A Nanobody Against a Glyoxalase-Superfamily Protein, Mutation by Mutation

The target is a Glyoxalase/Bleomycin resistance/Dioxygenase superfamily protein, and the binder is a nanobody.

Target sequence: MSSKTNKIFVNLPVENLDRSVEFFTQLGYTFNPQFTDENATCMIISESIFAMLLVKPYFKGFTKKEIPNTTTDSEVIVALSADTRATVDELVDNAIKAGAKITNEPSDLGFMYSRSFQDLDGHLWEIVYMDESTVDEG

Starting nanobody sequence: QVQLQESGGGLVQAGGSLRLSCKASGITVSIYTMTWYRQAPGKERELVALISTTGNTETVDSVKGRFTISRDNVQNTVYLEMNNLKPEDTAVYYCNARNMFGFELYWGQGTQVTVSS

The predicted pose of the binder on its target:
């Protein structure tokens, strides 16, 4: 089963596409301009991990449900791995500088270090470092 | 090699109707999100309507109830049925095809719609 699914595209509604692109660029993420228009772009997180940023009118074409109010309601949390503790800090610090909100205090369990932020559209992100040498022991 | 050919534009009086066609070659429309955009003189290009790969459709509020998007998989064509046209609908209308799995985005050349009062 795992060998048949090898990519993820998380579809996220945004209020203003240019603003979101600027925000995530400050975090170090890239976009392919060939696949960007006024309504949609694809954020490249890694070789197999993508987020589609879609303006709300475009997003509505893919669902009959309402887009939730992210200022009062949780929707999902997108958790991304980081290779080092320093990468966790760099990403989240850059997000805060770019206008994100702190949502939780850092979590440091020794074998795991994570920090969280809420982006400009209220989507919830968590950046997690895990020391793989200790995971199998636990 | 991929082409999107818009047609069906023209001059029409307010209250009238037009049917725009977007005929595709080099791709199969049913596996793309197909979208109509428009751009009025001096304005930014804006979304009008879309049809997803599953056939779900959406039209923006300003044209809801007046415009309908549809797809004919046999003819490999997407349509925009425009009814009760208003002068503010005057624009160049563009067809667009997007496939996120292949990172493909294609545009047509546009067709002019002019609505006279």
């Amino acid at each position: 089963m795992s060998s048949k699914t090898n990519k993820i595209f998380v579809n996220l509604p945004v209020e203003n596409l240019d603003r979101s692109v600027e925000f995530f660029t400050q975090l170090g993420y890239t976009f392919n301009p060939q696949f960007t228009d006024e309504n949609a772009t694809c954020m490249i997180i890694s070789e197999s991990i993508f987020a589609m940023l879609l303006v709300k009118p475009y997003f509505k074409g893919f669902t009959k449900k309402e887009i939730p109010n992210t200022t009062t309601d949780s929707e999902v949390i997108v958790a991304l791995s980081a290779d080092t503790r320093a990468t966790v800090d760099e990403l989240v610090d850059n997000a805060i500088k770019a206008g994100a909100k702190i949502t939780n205090e850092p979590s440091d369990l020794g074998f795991m270090y994570s920090r969280s932020f809420q982006d400009l559209d209220g989507h919830l992100w968590e950046i997690v470092y895990m020391d793989e040498s200790t995971v199998d022991e636990g | 090699q991929v082409q999107l050919q818009e047609s069906g534009g023209g001059l029409v009086q307010a209250g009238g109707s037009l049917r725009l066609s977007c005929k595709a070659s080099g791709i199969t429309v049913s596996i793309y999100t197909m979208t109509w955009y428009r751009q009025a003189p001096g304005k930014e290009r804006e979304l009008v309507a879309l049809i997803s790969t599953t056939g779900n459709t959406e039209t923006v509020d300003s044209v809801k109830g007046r415009f309908t998007i549809s797809r004919d998989n046999v003819q490999n064509t997407v349509y925009l049925e425009m009814n009760n046209l208003k002068p503010e609908d005057t624009a160049v209308y563009y067809c667009n095809a997007r496939n996120m799995f292949g990172f493909e985005l294609y545009w047509g050349q546009g067709t002019q719609v002019t609505v006279s009062s």

Structures and binding effects alike are computed, not measured; they are plausible, but remain predictions. Residues are numbered sequentially along each chain as shown.

The first mutant changes four residues of CDR3 in the starting nanobody, which serves as the template: Asn96Lys, Arg98Ile, Phe101Met and Leu105Tyr. It is far inferior by the score, so the template stays as it is. In the template, Asn96 hydrogen-bonds to target Asp37, while Arg98 forms a salt bridge with Asp37 and hydrogen bonds to Tyr58 and the backbone of Phe35. Phe101 packs on target Phe9, and Leu105 on Phe35 and Asp37. The mutant's complex is not predicted with confidence, so its new contacts cannot be read. Isoleucine has no charge to offer Asp37, which may contribute, but four simultaneous mutations cannot be told apart.

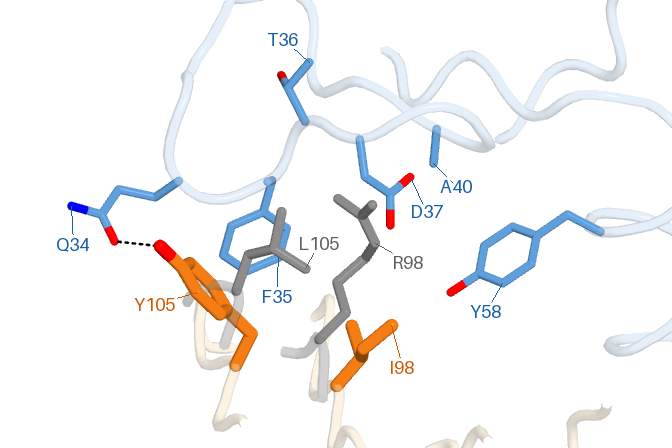
Close-up of Leu105Tyr and Arg98Ile, with the old side chains in gray, the new ones in orange and target residues, including Phe35, Asp37 and Tyr58, in blue. These views use one predicted model apiece and draw its polar contacts as dashes; the text goes by what most predictions agree on, which may be fewer bonds.

A second mutant combines Glu58Asn in CDR2 with Arg98Lys, Met100Phe and Leu105Asn in CDR3. It is superior by the score and becomes the template, carrying all four mutations. Glu58 packs on target Lys60 and Gly61; Asn58 keeps Lys60 and hydrogen-bonds to the backbone of Pro57. Lys98 retains the salt bridge with Asp37 and the hydrogen bond to the Phe35 backbone, but not the one to Tyr58. Met100 touches Phe9 and Met52, whereas Phe100 packs on Phe35, Met52, Leu54, Tyr58 and Phe62. Asn105 trades leucine's packing for a hydrogen bond to the Gln34 backbone. Binder Asn96 loses its bond to Asp37. The broader aromatic contact of Phe100 is a likely contributor, though the mutations are not tested separately.

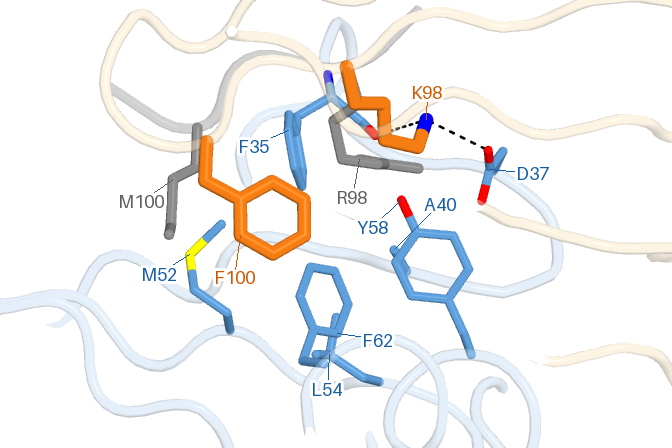
Close-up of Met100Phe and Arg98Lys, with target residues including Phe35, Asp37, Met52, Tyr58 and Phe62.

Leu50Trp, in CDR2, and Lys98Arg, in CDR3, are made together, and the pair is expected to hurt badly; the template is kept. Leu50 packs on target Tyr58, Gly61 and Phe62, and Lys98 holds Asp37 by charge while also contacting Phe35. The prediction gives no reliable placement for the mutant. Arginine preserves the positive charge and occupies position 98 in the starting nanobody, so the bulk of tryptophan at position 50 is the more natural suspect, but the pair leaves this unproven.

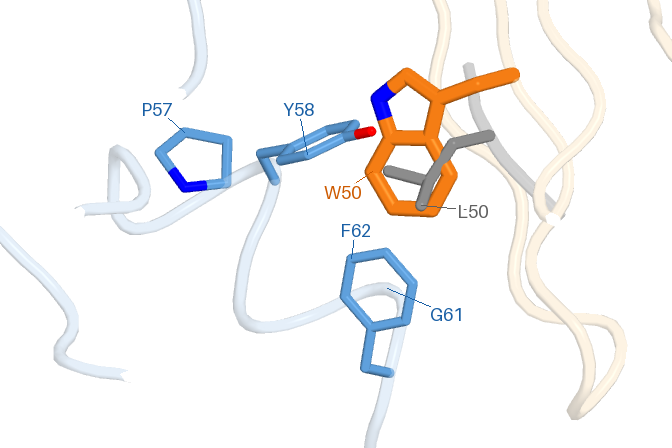
Close-up of Leu50Trp, with target residues Pro57, Tyr58, Gly61 and Phe62.

With Leu50Arg alone, the mutant is again far inferior by the score, and the template does not change. Here the loss belongs to a single mutation. Leucine is nonpolar and sits against Tyr58, Gly61 and Phe62 of the target; arginine is longer and charged, and probably suits these largely nonpolar neighbors poorly. The complex is too uncertain to show what arginine touches instead.

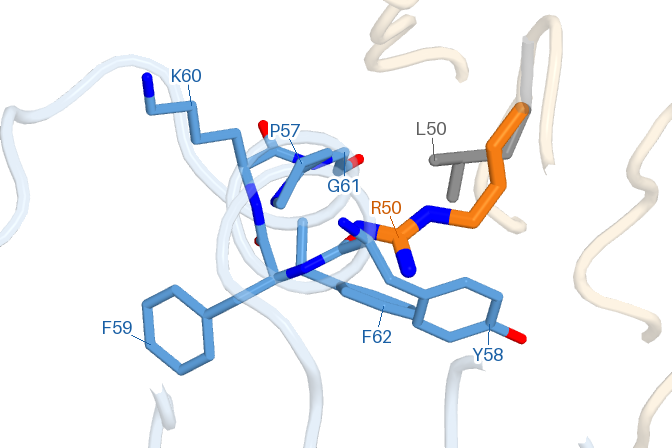
Close-up of Leu50Arg, the mutant laid onto the earlier design's pose, with target residues including Tyr58, Lys60, Gly61 and Phe62.

Asn105Asp, near the end of CDR3, is expected to hurt, though not drastically, and is not carried forward. Asn105 hydrogen-bonds to the backbone of target Gln34. Asp105 loses that bond and places a negative charge close to Asp37, also negative; repulsion between the two is the likely reason. Binder Lys98 also loses its hydrogen bond to the Phe35 backbone, while Asn56 gains one to the backbone of Gly61.

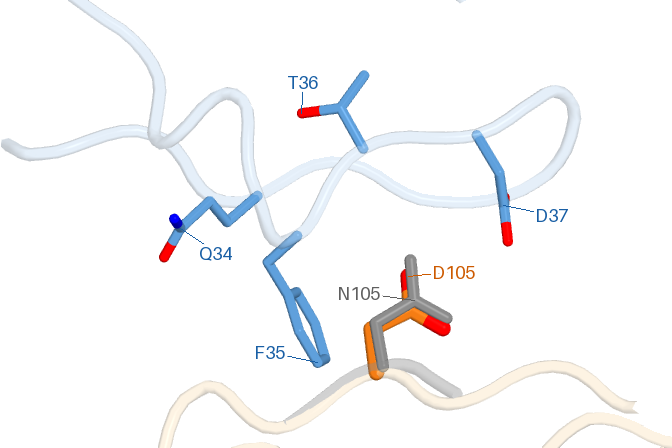
Close-up of Asn105Asp, with target residues Gln34, Phe35, Thr36 and Asp37.

By the score, Lys98Gln makes a far inferior mutant, and lysine stays in the template. Lys98 forms a salt bridge with target Asp37, packs on Phe35 and hydrogen-bonds to its backbone. Glutamine is polar but uncharged, so it cannot replace the salt bridge, which plausibly accounts for the damage. No trustworthy pose emerges from which to read its own contacts.

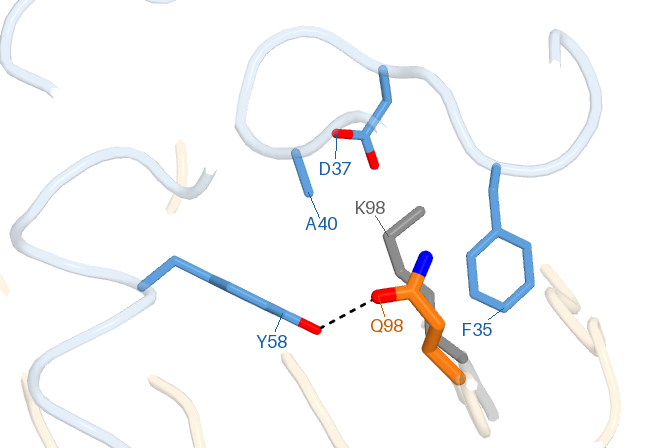
Close-up of Lys98Gln, with target residues Phe35, Asp37, Ala40 and Tyr58.

Leu50Ile in CDR2 and Glu104Leu in CDR3 come as a pair, and the pair is expected to hurt severely; neither enters the template. Leu50 packs on Tyr58, Gly61 and Phe62, while Glu104 makes only marginal contact with target Phe35. The mutant's pose is unreliable. Isoleucine is as nonpolar as leucine but differently branched, so shape may matter at position 50, yet the change at position 104 could equally be involved.

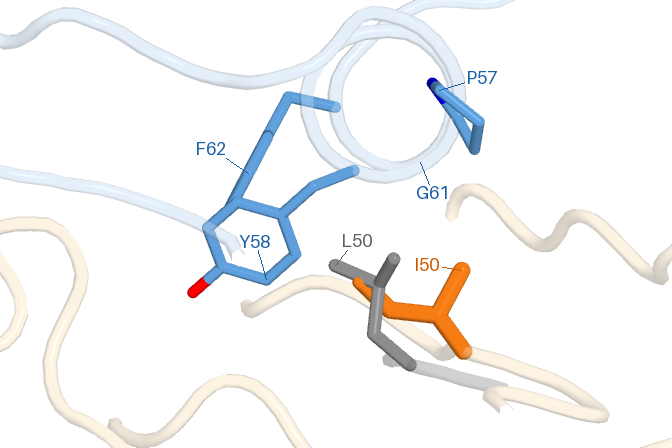
Close-up of Leu50Ile, with target residues Pro57, Tyr58, Gly61 and Phe62.

Four mutations make up the next mutant: Thr33Tyr in CDR1, Asn58Tyr in CDR2, and Phe100Val and Phe103Tyr in CDR3. The result is far inferior by the score, and the template stands. Before the change, Thr33 packs on target Phe62, Asn58 contacts Lys60 and the Pro57 backbone, Phe100 covers a group running from Phe35 to Phe62, and Phe103 packs on Phe9, Cys42 and Phe50. Valine is much smaller than phenylalanine and probably fills less of the space at position 100. With no confident complex and four changes at once, blame cannot be assigned.

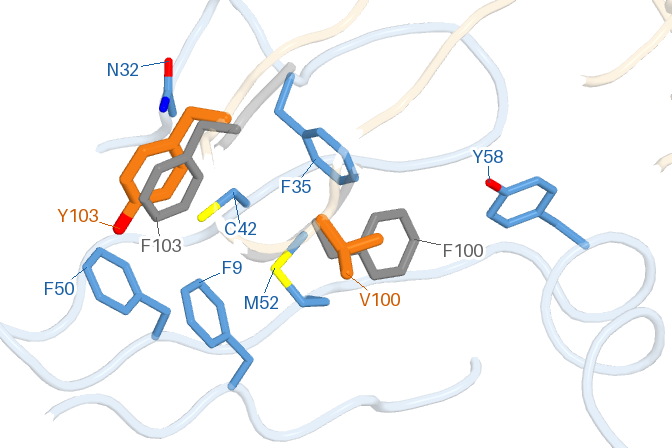
Close-up of Phe103Tyr and Phe100Val, with target residues including Phe9, Phe35, Cys42, Phe50 and Met52.

Asn56Tyr, in CDR2, leaves the score essentially level, and the template keeps asparagine. Asn56 hydrogen-bonds to the backbone of target Phe62 and packs on Lys64. Tyr56 gives up that hydrogen bond but packs on Phe62, Thr63 and Lys64, and binder Ser52 gains a hydrogen bond to the backbone of Gly61. The wider contact of a larger, aromatic side chain seems to offset the lost polar one.

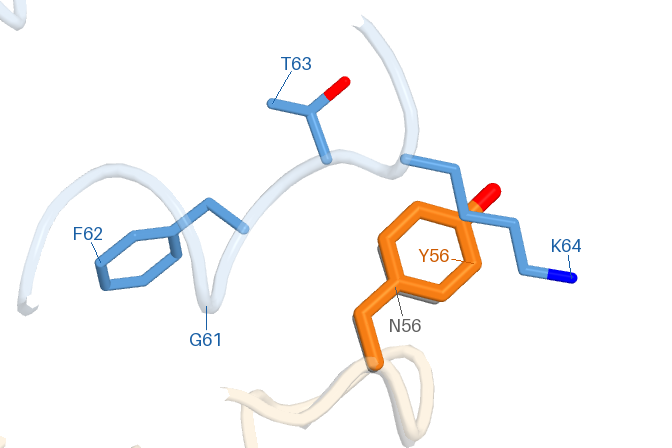
Close-up of Asn56Tyr, with target residues Gly61, Phe62, Thr63 and Lys64.

Asn56Asp in CDR2 together with Phe101Ser in CDR3 is expected to hurt greatly, and the template is unchanged. Asn56 bonds to the Phe62 backbone and touches Lys64; Phe101 packs on target Phe9. Serine is too small and polar to replace an aromatic contact well, which may be part of the cause. The pose is not dependable, however, and the two mutations are not separated.

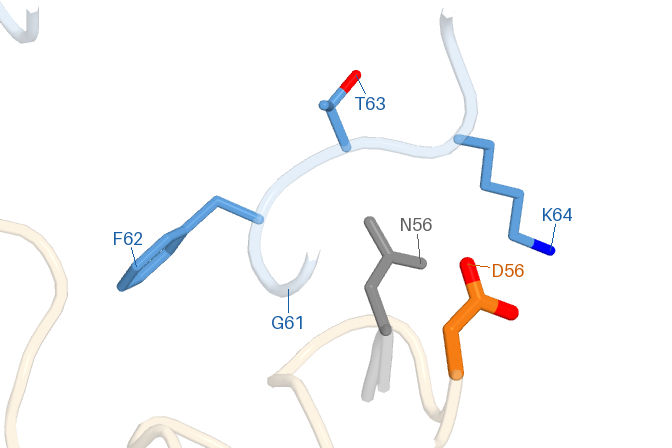
Close-up of Asn56Asp, with target residues Gly61, Phe62, Thr63 and Lys64.

The Asn58Trp mutant is inferior by the score, so Asn58 remains. Asparagine hydrogen-bonds to the backbone of target Pro57 and packs on Lys60; tryptophan keeps only the packing. Elsewhere, binder Tyr37 loses a hydrogen bond to Asp37, Arg45 its packing on Glu38, and Lys98 its bond to the Phe35 backbone. The bulk of tryptophan may disturb the fit beyond its own position.

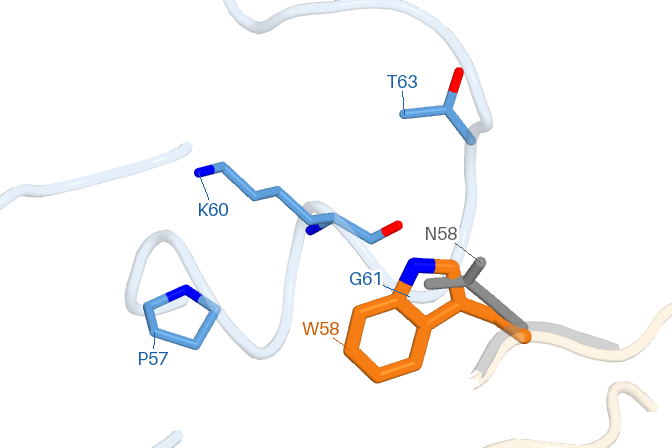
Close-up of Asn58Trp, the old binder laid onto the new pose, with target residues Pro57, Lys60, Gly61 and Thr63.

Lys98Ala is expected to hurt badly, and the template retains lysine. Ala98 still packs on target Phe35, but the salt bridge with Asp37 and the hydrogen bond to the Phe35 backbone are gone. Alanine has neither charge nor reach, the probable reason for the loss. Other contacts shift too: Tyr37 loses its hydrogen bond to Asn39, Leu47 its packing on Pro57, and Asn105 its bond to the Gln34 backbone, while Thr33 gains contact with Tyr58.

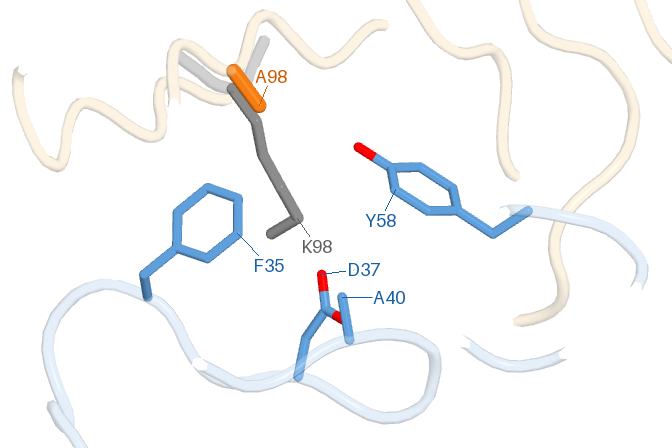
Close-up of Lys98Ala, with target residues Phe35, Asp37, Ala40 and Tyr58.

Thr33Val in CDR1 and Phe103Leu in CDR3, made together, give a mutant superior by the score, and both enter the template. Thr33 packs on target Phe62; Val33 reaches Tyr58 as well. Phe103 packs on Phe9, Cys42 and Phe50, whereas Leu103 packs on Phe35 and Cys42. Valine's nonpolar side chain plausibly suits two aromatic neighbors better than threonine's, but how the benefit divides between the two mutations is unknown.

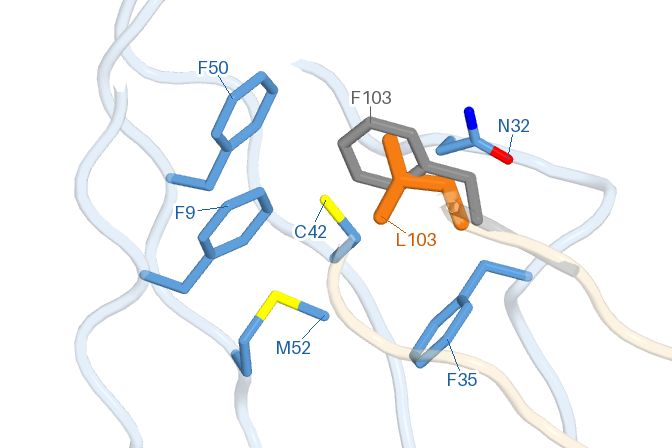
Close-up of Phe103Leu, with target residues including Phe9, Phe35, Cys42, Phe50 and Met52.

Leu50Met and Asn56Leu, both in CDR2, produce no real change in score, and the template is kept. Met50 retains Tyr58 and Gly61 and adds Phe62. Leu56 loses the hydrogen bond to the Phe62 backbone but packs on Phe62, Thr63 and Lys64. Binder Asn105 gains a bond to Asp37, while Tyr37 loses one to the same residue, Arg45 no longer packs on Glu38, and Asn58 exchanges its bond to the Pro57 backbone for packing on Gly61. Added nonpolar contact appears to balance the polar losses.

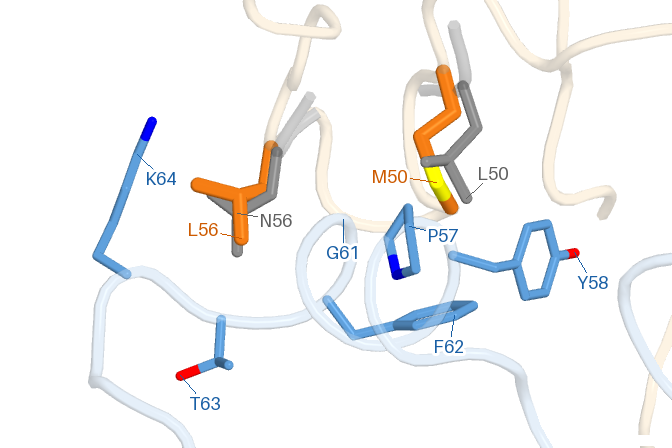
Close-up of Asn56Leu and Leu50Met, with target residues including Tyr58, Gly61, Phe62 and Lys64.

Phe100Trp, in CDR3, yields a mutant far inferior by the score, and phenylalanine stays. Trp100 keeps every target contact of Phe100, namely Phe35, Met52, Leu54, Tyr58 and Phe62, and adds Asn11. Yet Lys98 loses its hydrogen bond to the Phe35 backbone, and Leu103 its packing on Cys42. Tryptophan is probably too large here, gaining a neighbor at the expense of the surrounding fit.

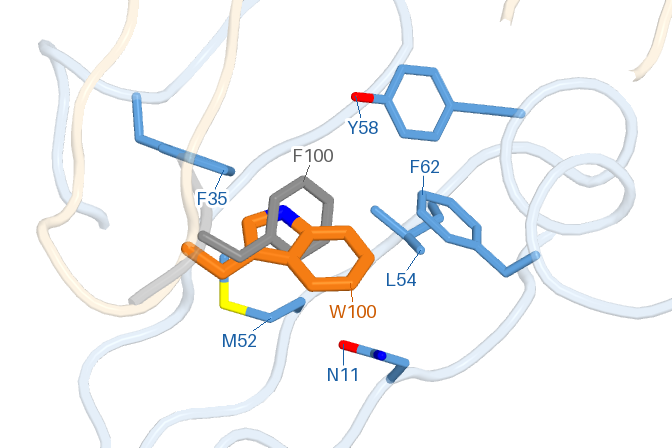
Close-up of Phe100Trp, with target residues Asn11, Phe35, Met52, Leu54, Tyr58 and Phe62.

Asn105Ser, in CDR3, is expected to help, and serine enters the template. Asn105 packs on target Phe35 and hydrogen-bonds to the backbones of Gln34 and Phe35; Ser105 keeps only the packing. The contacts therefore do not explain the gain. One possibility is that a smaller side chain is simply easier to accommodate.

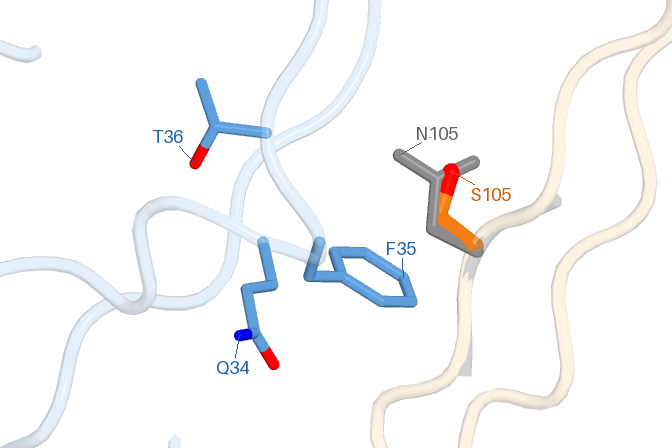
Close-up of Asn105Ser, with target residues Gln34, Phe35 and Thr36.

This mutant is the best overall, far superior to the starting nanobody by the score, and its complex is predicted with confidence. It carries Thr33Val, Glu58Asn, Arg98Lys, Met100Phe, Phe103Leu and Leu105Ser.

Final nanobody sequence: QVQLQESGGGLVQAGGSLRLSCKASGITVSIYVMTWYRQAPGKERELVALISTTGNTNTVDSVKGRFTISRDNVQNTVYLEMNNLKPEDTAVYYCNAKNFFGLESYWGQGTQVTVSS

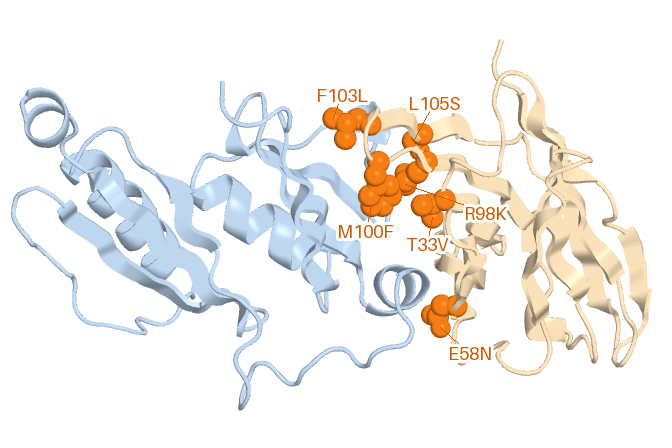
The whole final complex, target in pale blue and binder in pale orange, with the side chains that differ from the start shown as orange spheres.

What this target wants, as far as the predictions favor anything, is a positive charge at binder position 98 facing Asp37. Lysine serves in the best design and arginine in the start, while glutamine or alanine alone is heavily penalized. Position 100 favors phenylalanine, set among Phe35, Met52, Leu54, Tyr58 and Phe62; tryptophan is too much, and valine fails only in company. Position 50 favors leucine against Tyr58 and Gly61. Arginine is clearly disfavored there, methionine appears tolerable alongside Leu56, and tryptophan and isoleucine remain in doubt because each is tested with another mutation.

Valine at position 33 and leucine at position 103 are favored as a pair, resting on Tyr58 and Phe62 and on Phe35 and Cys42 respectively. At position 105, small, uncharged serine is preferred, and a negative charge near Asp37 is best avoided. Position 58 favors asparagine over tryptophan, and position 56 is more permissive, accepting asparagine or tyrosine about equally. Phe101, against Phe9, is replaced only in mutants that fare badly with other changes, so keeping it is the cautious choice. So is keeping the framework residues Tyr37, which bonds to Asp37 and Asn39, and Arg45, which pairs with Glu38; neither is ever mutated here.